# Side-chain edits to a minibinder against a Calidithermus class IV aminotransferase

The target is a class IV aminotransferase from Calidithermus, possibly a single domain of it: MTRINGEPVGTPLPESLWHGFFVFTTLRLEAGEPLWLPEHLERLRRHARALGIAFPGFGALEREVEHYRRSRAGLLLRLAVAPEGYASSAPKPG

The starting binder has 94 residues: SRTKRKRVTAKVLFFADDDTTDVFTAEVVEGNATATIDDPDRPLPGGKVEEVTVDLDVTVDADDPDNVLAVEATEKGAPPDDPSSAGMGISIKV

Structure prediction before any mutation:
Amino acid sequence: MTRINGEPVGTPLPESLWHGFFVFTTLRLEAGEPLWLPEHLERLRRHARALGIAFPGFGALEREVEHYRRSRAGLLLRLAVAPEGYASSAPKPG
Amino acid sequence: SRTKRKRVTAKVLFFADDDTTDVFTAEVVEGNATATIDDPDRPLPGGKVEEVTVDLDVTVDADDPDNVLAVEATEKGAPPDDPSSAGMGISIKV
Repeated sequence: MTRINGEPVGTPLPESLWHGFFVFTTLRLEAGEPLWLPEHLERLRRHARALGIAFPGFGALEREVEHYRRSRAGLLLRLAVAPEGYASSAPKPG
Repeated sequence: SRTKRKRVTAKVLFFADDDTTDVFTAEVVEGNATATIDDPDRPLPGGKVEEVTVDLDVTVDADDPDNVLAVEATEKGAPPDDPSSAGMGISIKV
């Protein structure tokens, strides 16, 4: 399941939303807890700045993590930052 | 529907915090392609943006104007959820 700029993607249109470079991180959710979250977000910020990509802010990305933590599965959550915005994705359960 | 194959060379900008990463991996995460890193054993100095050249063998649907690829490069051997491991990529329209 994928979200772009805080909104779920109901019809798959992700390929039309990005043109160019992006940075990403994969973090683990264990029992709804995001492991190493501050380290992941700080690295995203640092790497986005190194590539000249505007960073959406910690708050925006923390809201994405909160959306997924309710799943309670051992979930790998992907966060990406690009000039056009940010995205989050996780494998569908089951 | 009609498909055709293309060969594309892309450059992923990559930034690592620390010197010398022995091997990188590239993965196509959106679109129908396979990715091969050019010179996959090249070490990269930390703290600098470097180009990672990726060769792509792409299959496009000639009837669909929205053929987009997303290619990701990561440090090989790091766990996918390592907060210190770089992850970067490129999205391109083909």

The site combines an exposed strand edge with neighboring helices and loops. The binder's seventh strand pairs with the target through backbone hydrogen bonds to Gly20, Phe22 and Phe24. Nonpolar binder side chains cover the target's Phe21, Val23, His47 and Leu51, while acidic ones form salt bridges with its Arg28, Arg46 and Arg78.

All structures and changes in binding described here are computed, not measured. Each round edits the current lead, the best binder so far, and is compared with it.

## Round 1: threonine in place of Ser91

The binder's Ser91, in the pairing strand, shares a backbone hydrogen bond with the target's Gly20. With threonine, predicted affinity is about the same, and the starting design remains the current lead. Thr91 keeps that bond, rests against the target's Trp18 and His19, and hydrogen-bonds to the Trp18 backbone, but these additions bring no clear gain.

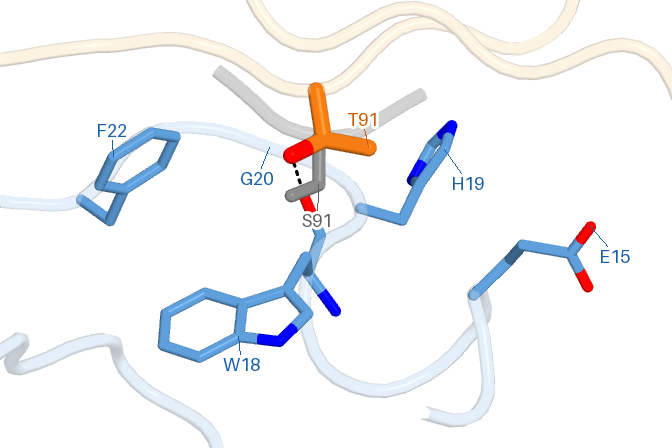
Threonine (orange) in place of Ser91 (gray), with the target's residues in blue, including Trp18, His19 and Gly20. Here and below, any dashes link polar atoms that lie close in one sampled model; a bond that most other predictions lack is treated as absent in the text.

## Round 2: lysine in place of Asp17

From a binder loop, Asp17 forms a salt bridge with the target's Arg46 and a hydrogen bond with its His47. The modelled interaction gets much weaker with lysine, and the edit is dropped. The variant cannot be placed reliably on the target. Reversing the charge probably turns attraction to an arginine-rich helix into repulsion.

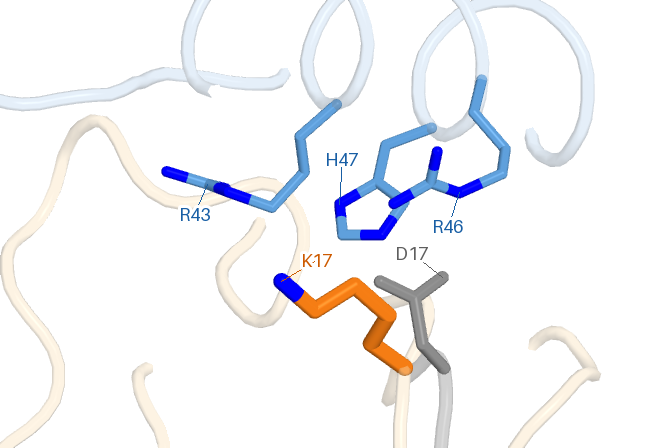
Lysine in place of Asp17, overlaid on the earlier pose, near the target's Arg43, Arg46 and His47.

## Round 3: tryptophan in place of Val71

Val71, in the binder's sixth strand, only grazes the target's Phe22. Predicted affinity falls sharply, so valine stays. No dependable pose emerges. So slight a contact does not explain the loss, although the bulky indole may disturb the binder's own packing.

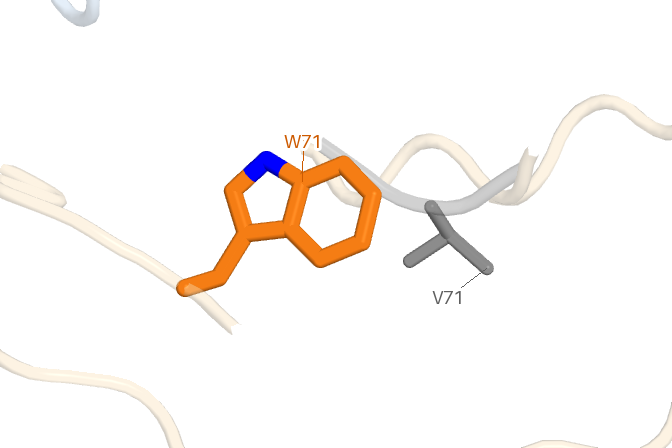
Tryptophan in place of Val71, overlaid on the earlier pose, with no target residue close enough to draw.

## Round 4: proline in place of Asp66 and tyrosine in place of Glu72

The binder's loop residue Asp66 has no lasting target contact. Its Glu72, in the sixth strand, lies against the target's Phe22 and Phe24 and forms a salt bridge with Arg78. Together the edits leave predicted affinity essentially unchanged, and neither is kept.

Pro66 brushes the target's Glu15. Tyr72 still covers both phenylalanines, while the binder's Glu27 takes over the bridge to Arg78. That exchange, with new packing by the binder's Ala70 and Ala86, may offset hydrogen bonds lost to the target's His47 and Arg43.

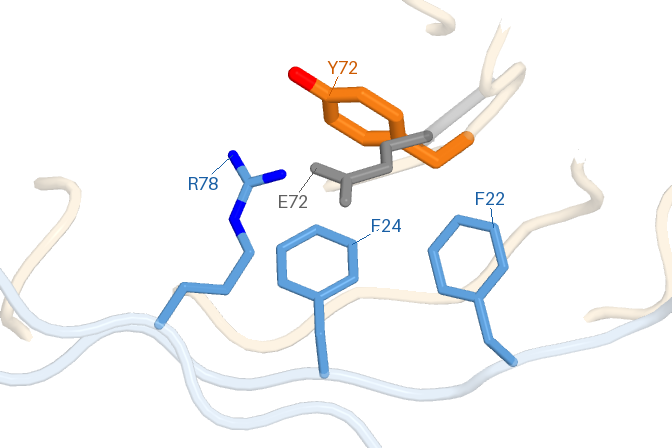
Tyrosine in place of Glu72, beside the target's Phe22, Phe24 and Arg78.

## Round 5: phenylalanine in place of Thr74 and isoleucine in place of Pro83

Thr74, in the binder's sixth strand, leans on the target's Phe24. The loop residue Pro83 nestles against the target's Trp36, Glu39 and His40, and its backbone hydrogen-bonds to Arg43. Predicted affinity is far lower, and both edits are discarded. The binder's position becomes uncertain. Crowding near Phe24 or loss of proline's rigidity could be responsible, but the two cannot be separated.

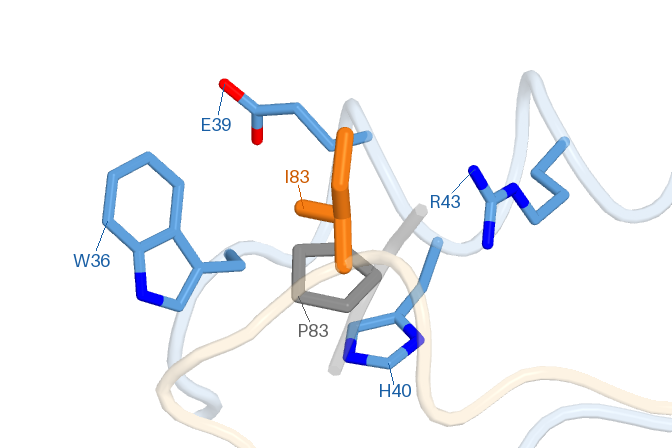
Isoleucine in place of Pro83, with the target's Trp36, Glu39, His40 and Arg43.

## Round 6: methionine in place of Glu30

Glu30, in the binder's second strand, sits near the like-charged Glu15 of the target. Methionine makes the modelled interaction much weaker, with no reliable pose, and is rejected. Removing a repulsion would ordinarily help, so the contacts do not account for this result.

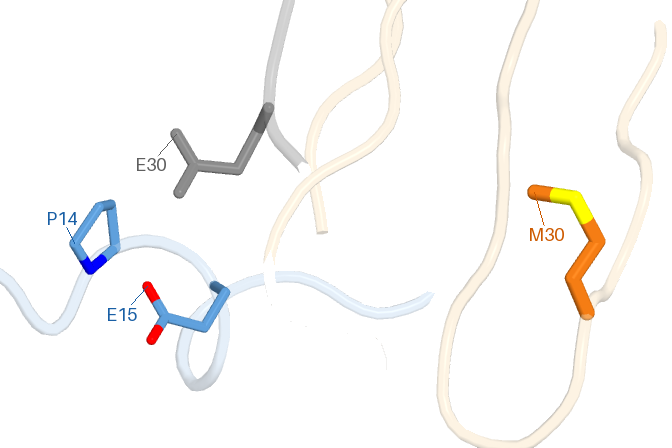
Methionine in place of Glu30, overlaid on the earlier pose, near the target's Pro14 and Glu15.

## Round 7: tyrosine in place of Ala73

The binder's Ala73, in the sixth strand, makes only marginal contact with the target's Phe24. Predicted affinity decreases steeply, and alanine is retained. The complex is again poorly defined. As at position 71, a large ring may not fit within the binder's fold.

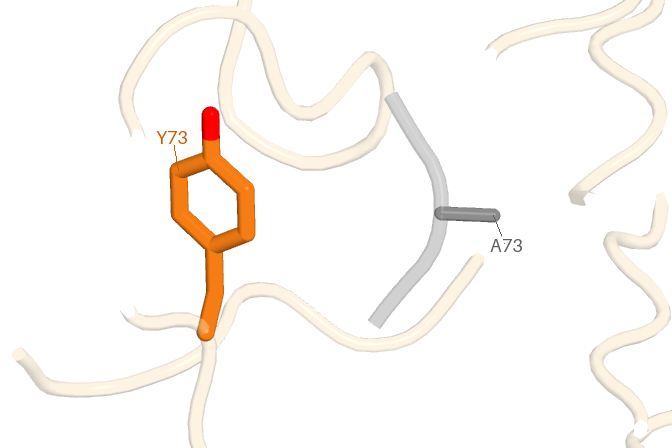
Tyrosine in place of Ala73, overlaid on the earlier pose, with no target residue within drawing range.

## Round 8: leucine in place of Asp17

This edit removes the charge from the binder residue that engages the target's Arg46 and His47. Predicted affinity is lower, so aspartate stays. Leu17 lies against the target's Arg43 instead, and the binder's Ser85 loses its backbone hydrogen bond to that arginine. A neutral side chain costs less than lysine does, which suggests that this position favors negative charge.

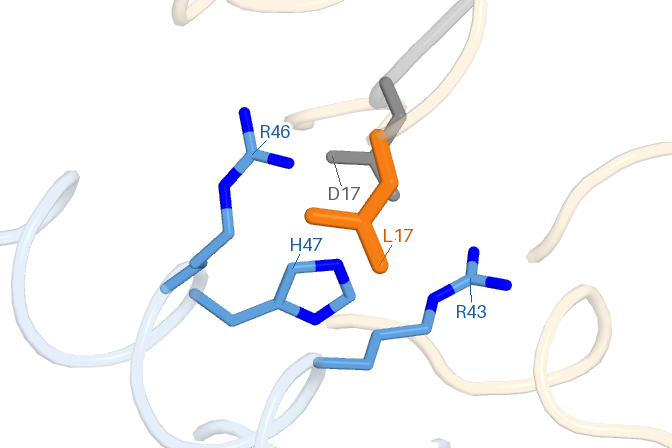
Leucine in place of Asp17, near the target's Arg43, Arg46 and His47.

## Round 9: serine in place of Gly87

Gly87, in the binder's pairing strand, meets the target's Phe24 through a backbone hydrogen bond. The modelled interaction gets stronger, and the serine variant becomes the current lead. Ser87 keeps the bond and adds packing against Phe24, although the binder's Asp17 loses its hydrogen bond to the target's His47. A small side chain probably fills space that glycine leaves empty, and may also steady the strand.

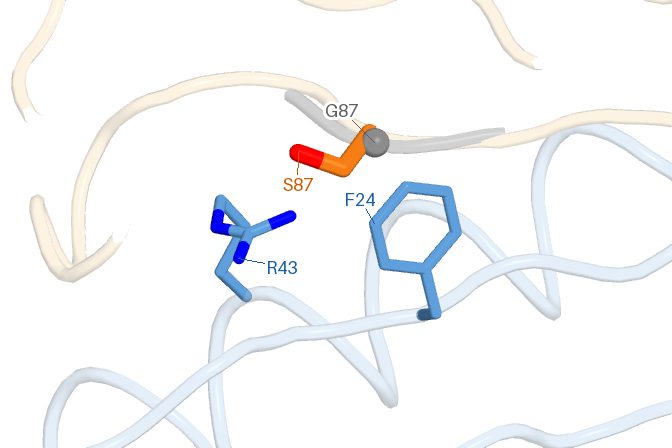
Serine in place of Gly87, beside the target's Phe24 and Arg43.

## Round 10: tyrosine in place of Leu13 and phenylalanine in place of Ser87

Leu13, in the binder's first strand, touches the target's Phe21 and Leu51, while Ser87 bonds to and rests on its Phe24. Predicted affinity is much lower, and the current lead stands.

Phe87 preserves the contacts with Phe24, but Tyr13 reaches only Leu51. The binder also loses packing on the target's His19, Phe22 and Val23. The added bulk may loosen the fit, though neither ring can be singled out.

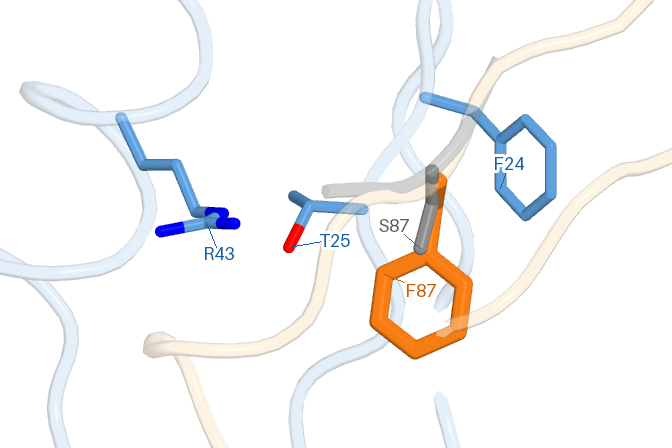
Phenylalanine in place of Ser87, with the target's Phe24, Thr25 and Arg43.

## Round 11: valine in place of Leu13 and leucine in place of Ser91

The binder's Leu13 spans the target's Phe21 and Leu51, and its Ser91 pairs with the Gly20 backbone. With both replaced, predicted affinity decreases, and neither edit is carried forward. Leu91 keeps the backbone bond and gains the target's Trp18 and Phe22, while the shorter Val13 loses Phe21. That loss may outweigh the gains, but leucine at 91 could itself be unfavorable.

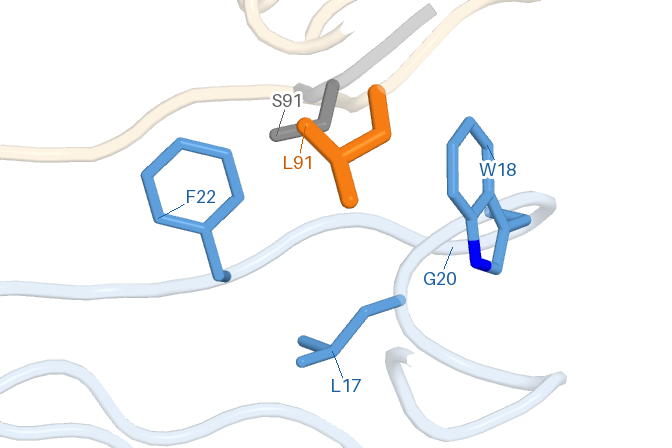
Leucine in place of Ser91, among the target's Leu17, Trp18, Gly20 and Phe22.

## Round 12: isoleucine in place of Leu13 and isoleucine in place of Val29

The binder's Leu13 contacts the target's Phe21 and Leu51. Val29, in the second strand, skims the target's own Leu13. The modelled interaction gets weaker, and the pair is set aside.

Ile29 reaches the target's Trp18, and the binder's Glu27 gains a salt bridge to Arg78, but Ile13 holds only Phe21. Each replacement at position 13 loses one of leucine's partners, so its shape probably matters, although each comes with another edit.

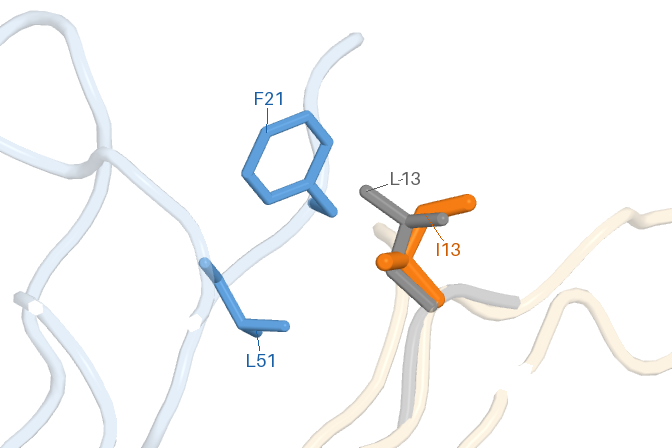
Isoleucine in place of the binder's Leu13, beside the target's Phe21 and Leu51.

## Round 13: proline in place of Ser84

Ser84, in the binder loop leading into the pairing strand, lightly touches the target's Arg43. A large drop in predicted affinity follows, and serine is kept. Pro84 makes the same faint contact, but the binder's Asp81 loses its backbone hydrogen bond to the target's His40, and its Lys93 leaves His19. Proline's constrained backbone may distort the loop, and a new bridge from the binder's Glu27 to the target's Arg78 does not compensate.

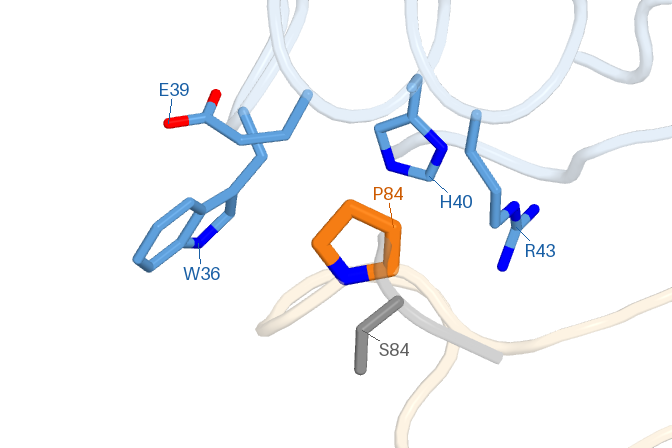
Proline in place of Ser84, near the target's Trp36, Glu39, His40 and Arg43.

## Round 14: leucine in place of Met88

Met88 projects from the binder's pairing strand onto the target's Val23, His47 and Leu51. Predicted affinity is lower with leucine, so methionine remains. Leu88 contacts only Val23. The shorter, branched side chain apparently cannot reach the helix as flexible methionine does.

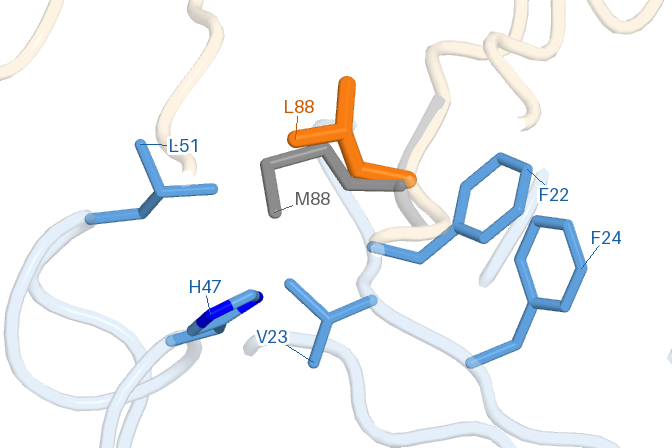
Leucine in place of Met88, with the target's Val23, His47 and Leu51.

## Round 15: methionine in place of Pro83 and aspartate in place of Ser87

The binder's Pro83 sits against the target's Trp36, Glu39 and His40 and bonds to Arg43, while Ser87 engages Phe24. The modelled interaction gets far weaker, and the current lead is unchanged.

The binder shifts on the target. Met83 makes no stable contact, and Asp87 gives up the backbone bond to Phe24, merely brushing nearby residues. Disturbing both the loop and the strand probably unseats the binder, with each edit's share unknown.

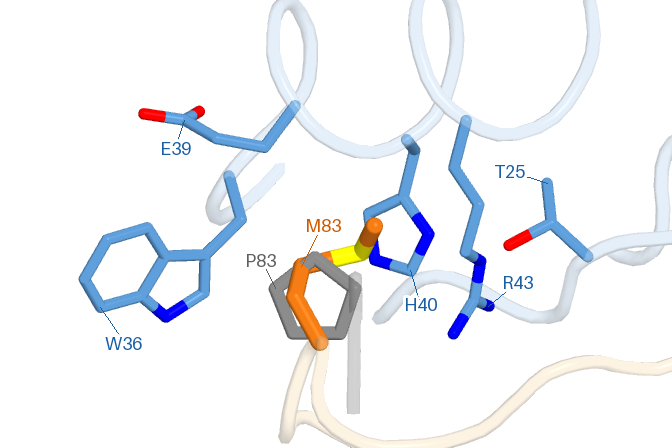
Methionine in place of Pro83, with the target's Trp36, Glu39, His40 and Arg43.

## Round 16: threonine in place of Val49

In the current lead, the loop residue Val49 rests on the target's Ala50 and Leu51. Predicted affinity holds about level, and the edit is not adopted. Thr49 trades that packing for a hydrogen bond to the Ala50 backbone, and the binder's Asp17 regains its bond to the target's His47. The gains and losses seem to balance.

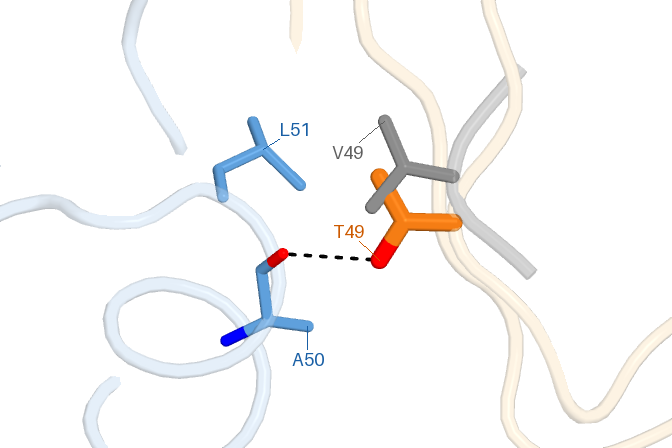
Threonine in place of Val49, beside the target's Ala50 and Leu51.

## Round 17: alanine in place of Asp22 and threonine in place of Ser91

Asp22, in the binder's second strand, has no persistent target contact, and Ser91 pairs with the target's Gly20. Predicted affinity increases, and this variant becomes the current lead.

Ala22 also stays clear of the target. Thr91 keeps the backbone bond and adds packing on the target's Trp18, while the binder's Asp17 recovers its hydrogen bond to His47. Threonine alone made little difference in the starting design, so the gain may depend on Ala22, on Ser87 or on the combination.

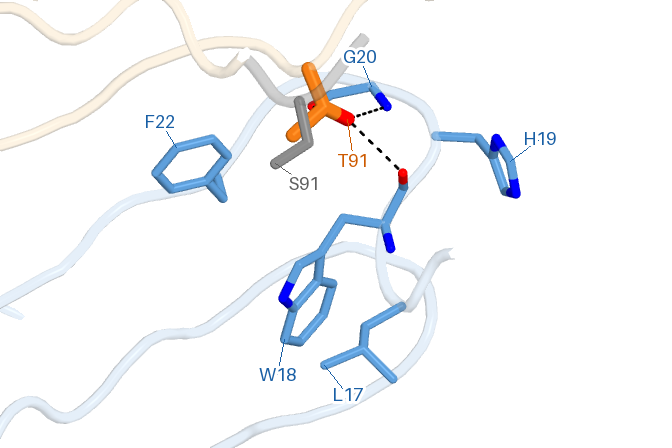
Threonine in place of Ser91, with the target's Trp18, His19, Gly20 and Phe22.

## The resulting design

The best design carries alanine in place of Asp22, serine in place of Gly87 and threonine in place of Ser91. Its predicted affinity is far higher than the starting binder's, and its interface is modelled with confidence.

Its sequence is: SRTKRKRVTAKVLFFADDDTTAVFTAEVVEGNATATIDDPDRPLPGGKVEEVTVDLDVTVDADDPDNVLAVEATEKGAPPDDPSSASMGITIKV

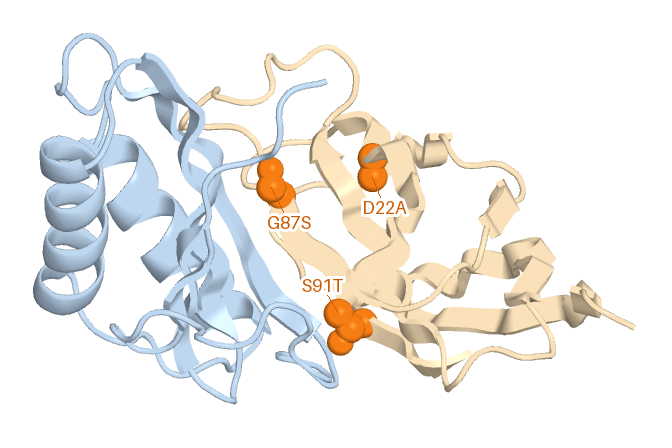
The whole complex, with the target pale blue, the binder pale orange and the side chains that differ from the start as orange spheres.

## What this target wants from a binder

The predictions favor a strand in which binder positions 87, 89 and 91 pair with the backbone of the target's Phe24, Phe22 and Gly20. Serine suits 87 better than glycine, and threonine at 91 reaches the target's Trp18, though its separate benefit is unproven. The target's Phe21, Val23, His47 and Leu51 call for well-fitted nonpolar side chains, notably long, flexible methionine at binder position 88 and probably leucine at 13, supported by Phe15 and Ile90.

Acidic binder residues complement the target's arginines. The evidence is clearest for Asp17 opposite Arg46. Asp81 pairs with Arg28 and Glu72 with Arg78, although another glutamate may be able to supply the latter bridge. The binder loop containing Pro83 and Ser84 appears to need its existing shape against the target's Trp36 and neighboring helix.

The predictions disfavor lysine or leucine at binder position 17, large aromatic rings at 71 or 73, proline at 84 and methionine at 30. Several of these positions hardly contact the target, so a small role at the interface does not make a residue safe to change.